Student: The target is a DUF6881 domain-containing protein from Gammaproteobacteria: MATYIYSKWHGSPQGSPVEFYSELDNERYEIRKVEVFRDGSYGYADKSNATKSTKLGVVPVPSIEEIAGDPEFDARVITQKQFDEKWQEATSK

The starting minibinder is: RVYVKIVELPYGLILLLIVKGDKAKIWEMIQSQDVSISYETEVIEKDGKKYVKFTIYVEDEDGNVEVYEVEIEVEDEDEDQ

Backbone model:
Amino acid sequence: MATYIYSKWHGSPQGSPVEFYSELDNERYEIRKVEVFRDGSYGYADKSNATKSTKLGVVPVPSIEEIAGDPEFDARVITQKQFDEKWQEATSK
Amino acid sequence: RVYVKIVELPYGLILLLIVKGDKAKIWEMIQSQDVSISYETEVIEKDGKKYVKFTIYVEDEDGNVEVYEVEIEVEDEDEDQ
Repeated sequence: MATYIYSKWHGSPQGSPVEFYSELDNERYEIRKVEVFRDGSYGYADKSNATKSTKLGVVPVPSIEEIAGDPEFDARVITQKQFDEKWQEATSK
Repeated sequence: RVYVKIVELPYGLILLLIVKGDKAKIWEMIQSQDVSISYETEVIEKDGKKYVKFTIYVEDEDGNVEVYEVEIEVEDEDEDQ
């Protein structure tokens, strides 16, 4: 069963994503990812398709506790429905 | 206790370096170019302080490798009291 997480980087510099939505497999590798940029635009990636600047990571994603270990980050578990809604927003033309 | 450091590297890479207990790992928060990343970690002590050193290898498609070293100061969790 996949895990879905949301992360927010409060200190994100201009041109970098502010929010991350991730679908993870049982070993916490990314299956799908959505990046939300400061201007509201999206990047996305899965195993077959990606926007120019977005790629799936090649290492397991840390736990919510690890990501939020610095106050610059928020992180939480989200539902599949919440992830799928963002995915549809990011991949729609 | 969790120690976190953000590292901005060339090639549009932004990494989150994490130390929790005796584990050290990297999260590739942003990777905008086709590069391969690998890393090694080492516990070091200097001036009576303990650090975890990350040695990060970034290889481009042409086989060029850039090496970056980043240290995170940590506390010894095996202290008496």

What is the site like?

Tutor: The target offers aromatic W9, F20 and F73 on its strands, a largely nonpolar loop stretch from V58 to P62, and a helix bearing E66 and I67. Its E35 and K55 add further charges. All structures and binding effects here are computed estimates, untested by experiment.

Student: What does V4→H do in the binder's first strand?

Tutor: Predicted affinity decreases. Neither this candidate nor the start has a reliable placement on the target, so contacts cannot say why. The start remains our baseline, the best design so far.

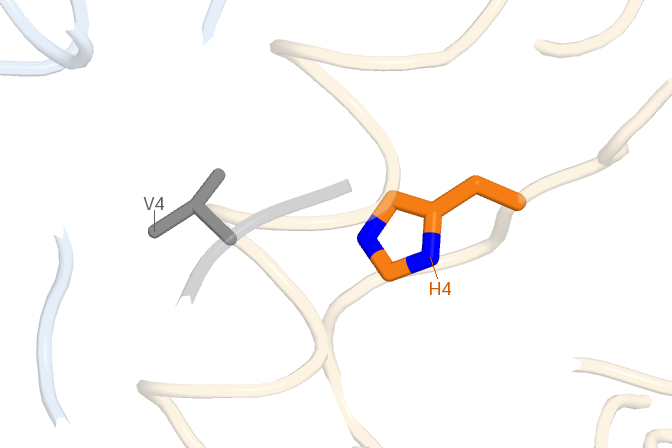
V4→H, with no target residue near enough to draw; close-ups show old side chains in gray, new ones in orange and target residues in blue. Dashes in these pictures mark polar contacts in a single prediction; the description keeps to bonds found in a majority of the models.

Student: And E8→D with M29→L, in the first and third strands?

Tutor: The pair is inferior by the score. One replacement shortens an acid and the other introduces branching, but the binding geometry stays uncertain and neither can be blamed alone.

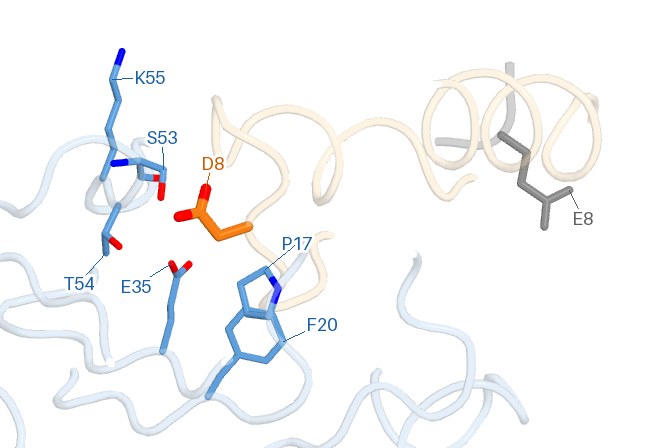
E8→D, with target P17, F20, E35 and S53 to K55.

Student: What about V2→R, in a binder loop?

Tutor: It is predicted to destabilize the complex. A small nonpolar side chain becomes long and positive, with no dependable contacts to interpret.

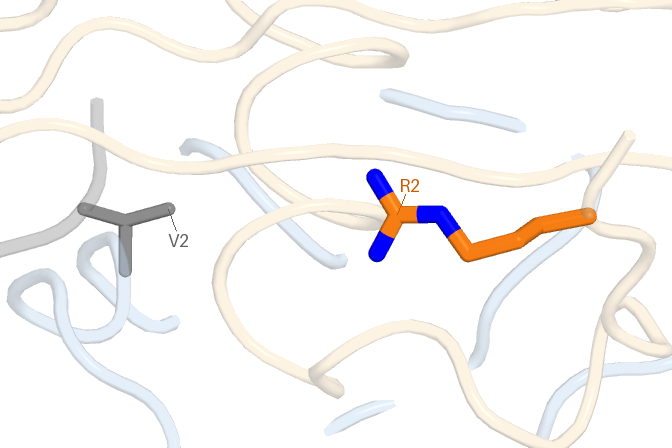
V2→R, with no target residue within drawing distance.

Student: And L16→K in the second strand?

Tutor: Predicted affinity decreases again. Charge may suit this position poorly, though the binder still has no settled placement to support that inference.

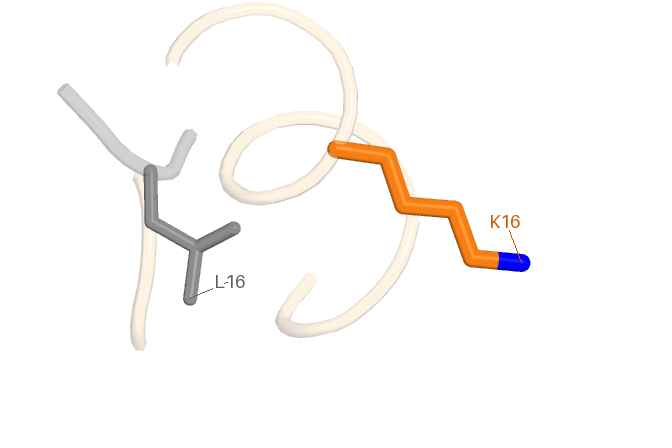
L16→K, with no target residue close enough to show.

Student: How does the loop replacement S32→R fare?

Tutor: The modelled interface improves, making this the baseline. The binder now has a credible placement, with its arginine forming a salt bridge to target E35, resting against target S53 and hydrogen bonding to that residue's backbone. Reach and positive charge, which serine lacks, probably help anchor the loop.

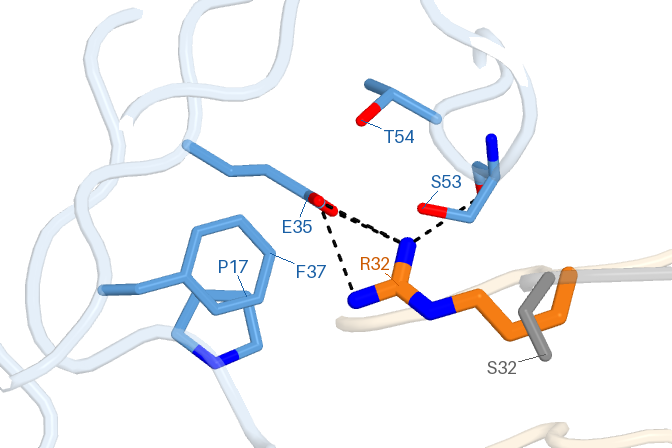
S32→R, with target P17, E35, F37, S53 and T54.

Student: What about I14→A in the second strand, plus Q31→R in a loop?

Tutor: Predicted affinity is about the same, so neither is kept. Alanine still touches target W9, and arginine lies against target K55 and V58, which glutamine only grazed. Elsewhere, binder K20 gains a salt bridge to target E65, while binder K25 loses packing against target P62 and E66. Gains and losses may cancel.

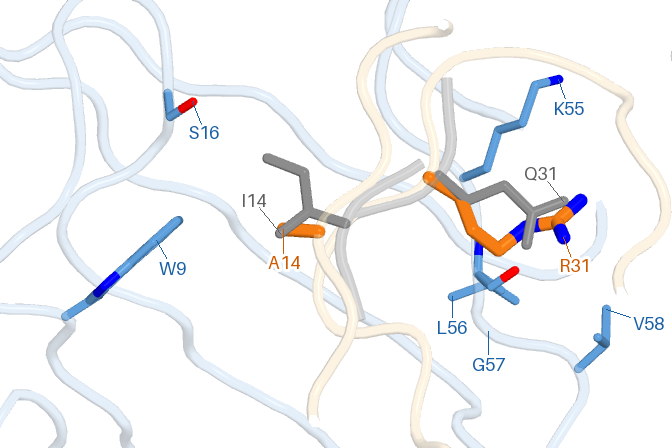
Q31→R and I14→A, with target W9, S16 and K55 to V58.

Student: And I37→F in the fourth strand?

Tutor: It is roughly level by the score, and the baseline stands. Isoleucine meets target V58; the larger ring also reaches V59, without evident benefit.

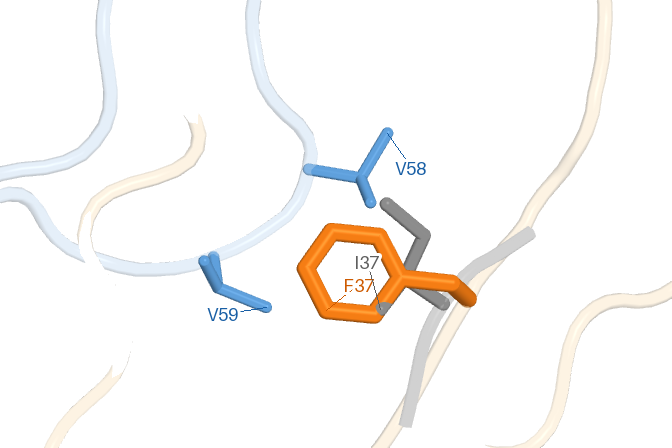
I37→F, with target V58 and V59.

Student: What happens with E8→L?

Tutor: Predicted affinity decreases sharply. The glutamate has no consistent target partner, yet with leucine the binder's placement becomes uncertain. The contacts do not explain this.

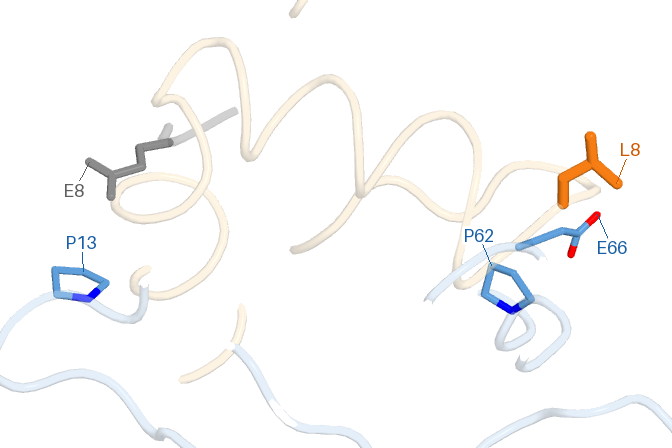
E8→L, with target P13, P62 and E66.

Student: And I6→A, on the same strand?

Tutor: This candidate is far inferior by the score. Isoleucine nestles against target W9 and F73, whereas alanine leaves no reliable binding arrangement. A methyl group is probably too small to cover those rings.

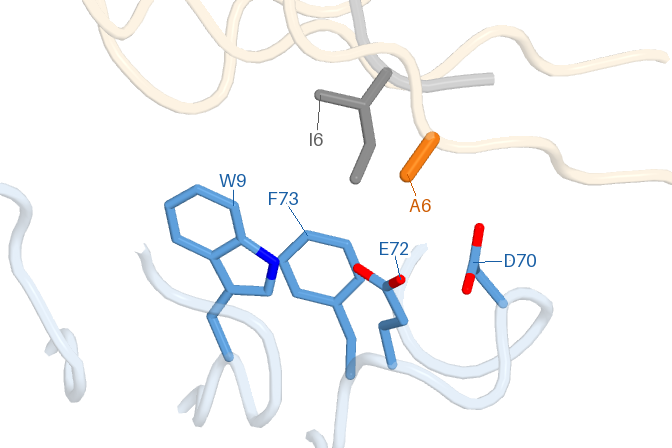
I6→A, with target W9, D70, E72 and F73.

Student: What does I18→F do in the second strand?

Tutor: The modelled interface deteriorates. Phenylalanine keeps isoleucine's contacts with target P62 and E66 and adds I67, but binder W27 loses target S7 and F20, and binder V2 loses target G69. The bulkier ring may shift the surrounding packing.

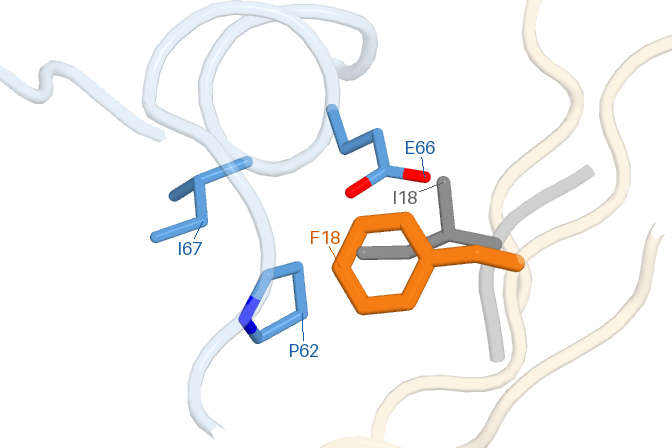
I18→F, with target P62, E66 and I67.

Student: And E28→D in the third strand?

Tutor: Predicted affinity increases, and D28 joins R32 in the baseline. Both glutamate and aspartate lie against target G57 and hydrogen bond to the backbone of target V58. The differences are elsewhere: binder V2, V4 and I30 gain target E66, G69 and W9, respectively, while binder W27 loses target S7, F20 and F73. The shorter acid may let the binder sit more favorably overall.

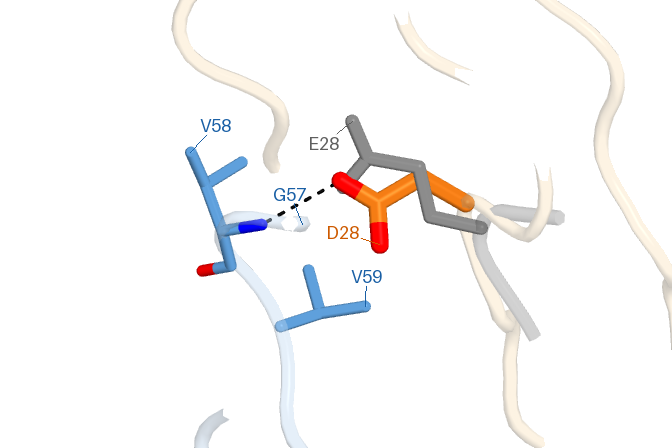
E28→D, with target G57, V58 and V59.

Student: What about D34→N, in a binder loop?

Tutor: Predicted affinity holds about steady, and aspartate stays. Its salt bridge to target K55 gives way to simple packing with neutral asparagine, and binder I37 loses target V58. That charge pair appears dispensable.

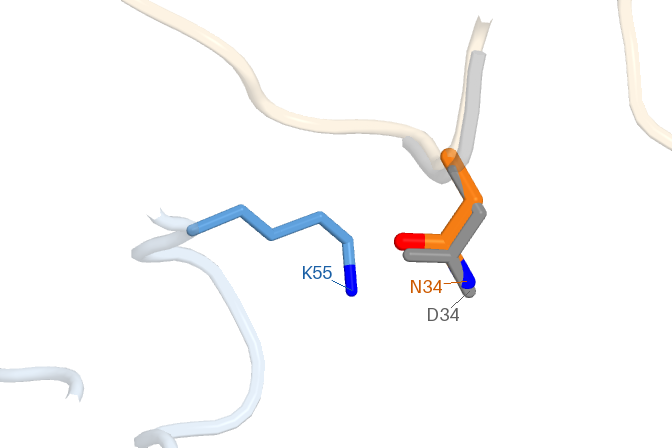
D34→N, with target K55.

Student: And R32→F?

Tutor: This is predicted to destabilize the complex. Phenylalanine still touches target S53 but cannot form the salt bridge with target E35, suggesting that arginine contributes more than bulk.

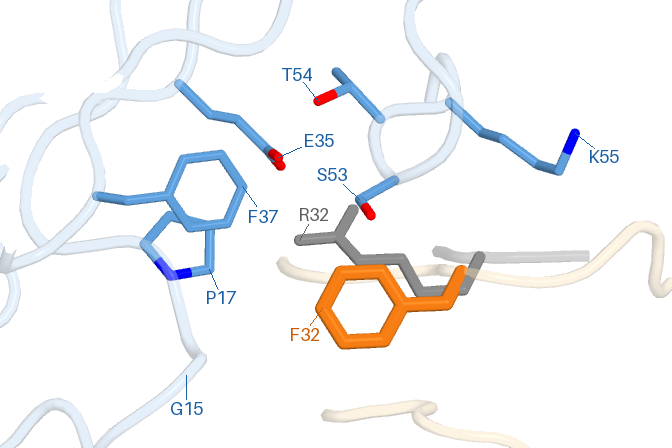
R32→F, with target P17, E35, F37 and S53 to K55.

Student: How about L16→V together with S36→D in the fourth strand?

Tutor: The modelled interface improves greatly, and both enter the baseline. Valine retains leucine's contact with target F73. Aspartate only brushes target V58, where serine had no regular partner. Binder I6, I18 and W27 gain target E72, I67 and S7, respectively, while binder V2 and V4 lose target E66 and G69. The smaller, strand-favoring valine may let its neighbors approach, but neither replacement is tested alone.

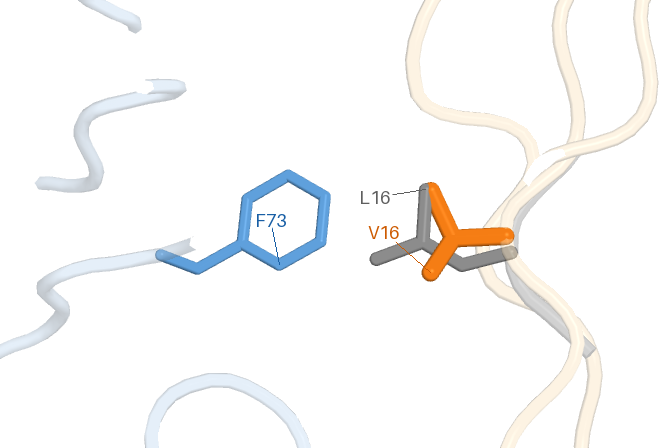
L16→V, with target F73.

Student: What does D36→L do?

Tutor: The score hardly moves, so aspartate remains. Leucine gives up the glancing contact with target V58 and finds no lasting substitute. The acid seems unnecessary, which hints that valine matters more in the preceding pair, although losing serine could also count.

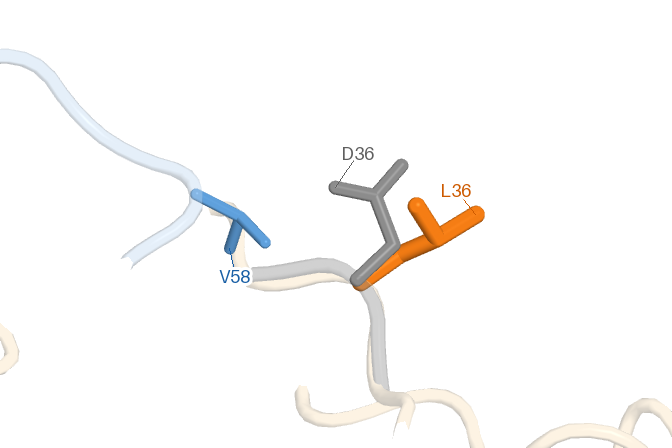
D36→L, with target V58.

Student: And V16→M?

Tutor: Predicted affinity decreases steeply. Methionine reaches target I67 as well as F73, and binder K20 gains a salt bridge to target E65. However, binder I6, I18 and W27 lose the very contacts they had just gained. A longer side chain here plausibly holds the surfaces apart.

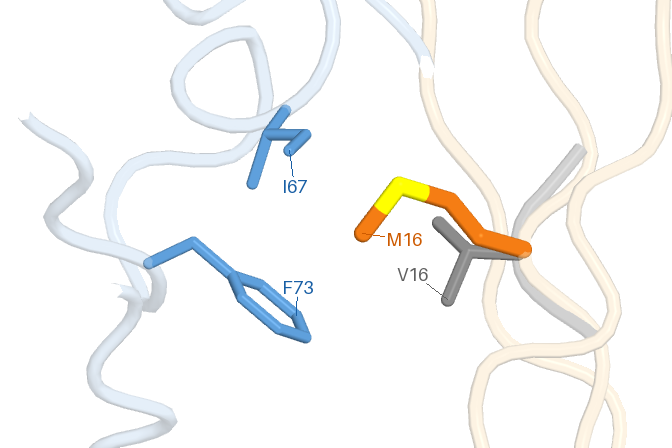
V16→M, with target I67 and F73.

Student: What about I6→F with I30→T in the third strand?

Tutor: The pair is far inferior by the score. In the baseline, binder I6 meets target W9, E72 and F73, and binder I30 meets target W9, P17 and F20; the candidate cannot be placed reliably. Phenylalanine may crowd the patch, or threonine may be too small and polar, but their effects cannot be separated.

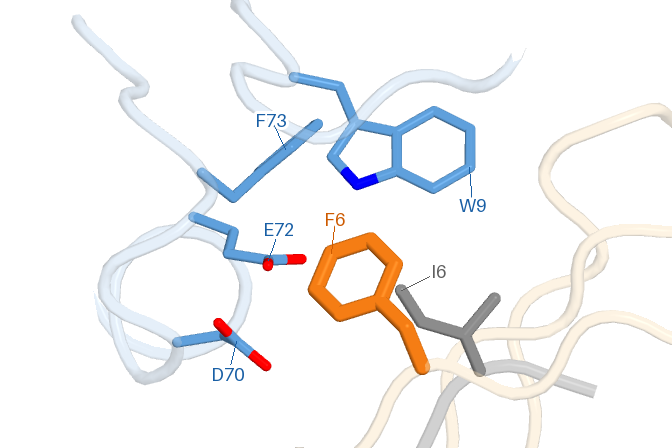
I6→F, with target W9, D70, E72 and F73.

Student: And I30→L alone?

Tutor: The modelled interface deteriorates. Leucine keeps target P17 but loses W9 and F20. Since it is the same size as isoleucine, the position of the branch probably matters.

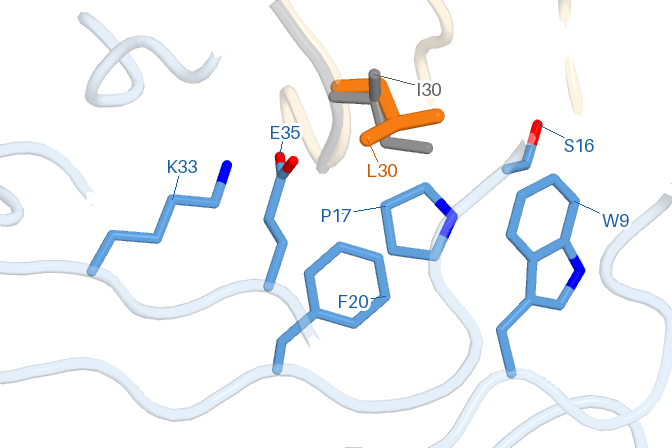
I30→L, with target W9, S16, P17, F20, K33 and E35.

Student: Which design is best overall?

Tutor: The one carrying L16→V, E28→D, S32→R and S36→D is far superior to the start by the score, with a confidently modelled interface: RVYVKIVELPYGLILVLIVKGDKAKIWDMIQRQDVDISYETEVIEKDGKKYVKFTIYVEDEDGNVEVYEVEIEVEDEDEDQ

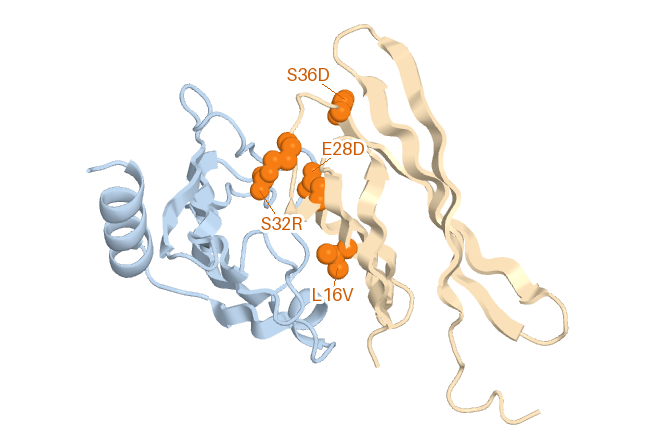
The final complex, with the target pale blue, the binder pale orange and side chains that differ from the start as orange spheres.

Student: So what does this target want from a binder?

Tutor: The predictions favor a closely fitted nonpolar face of strands. That means isoleucine at binder positions 6 and 30 against the target's aromatic residues, compact valine at 16 against target F73, and isoleucine at 18 by target P62 and I67. Binder W27 and M29 also cover this surface, though neither is varied alone.

Around that core, they favor arginine at binder position 32 to pair with target E35, and aspartate at 28 to hydrogen bond with the backbone of target V58 and V59. Binder positions 34, 36 and 37 tolerate the alternatives tried, as do 14 and 31 when changed together.

They argue against long side chains at binder position 16, phenylalanine at 18 or 32, alanine at 6 and leucine at 30. They also favor keeping binder E8, even though it has no steady partner on the target.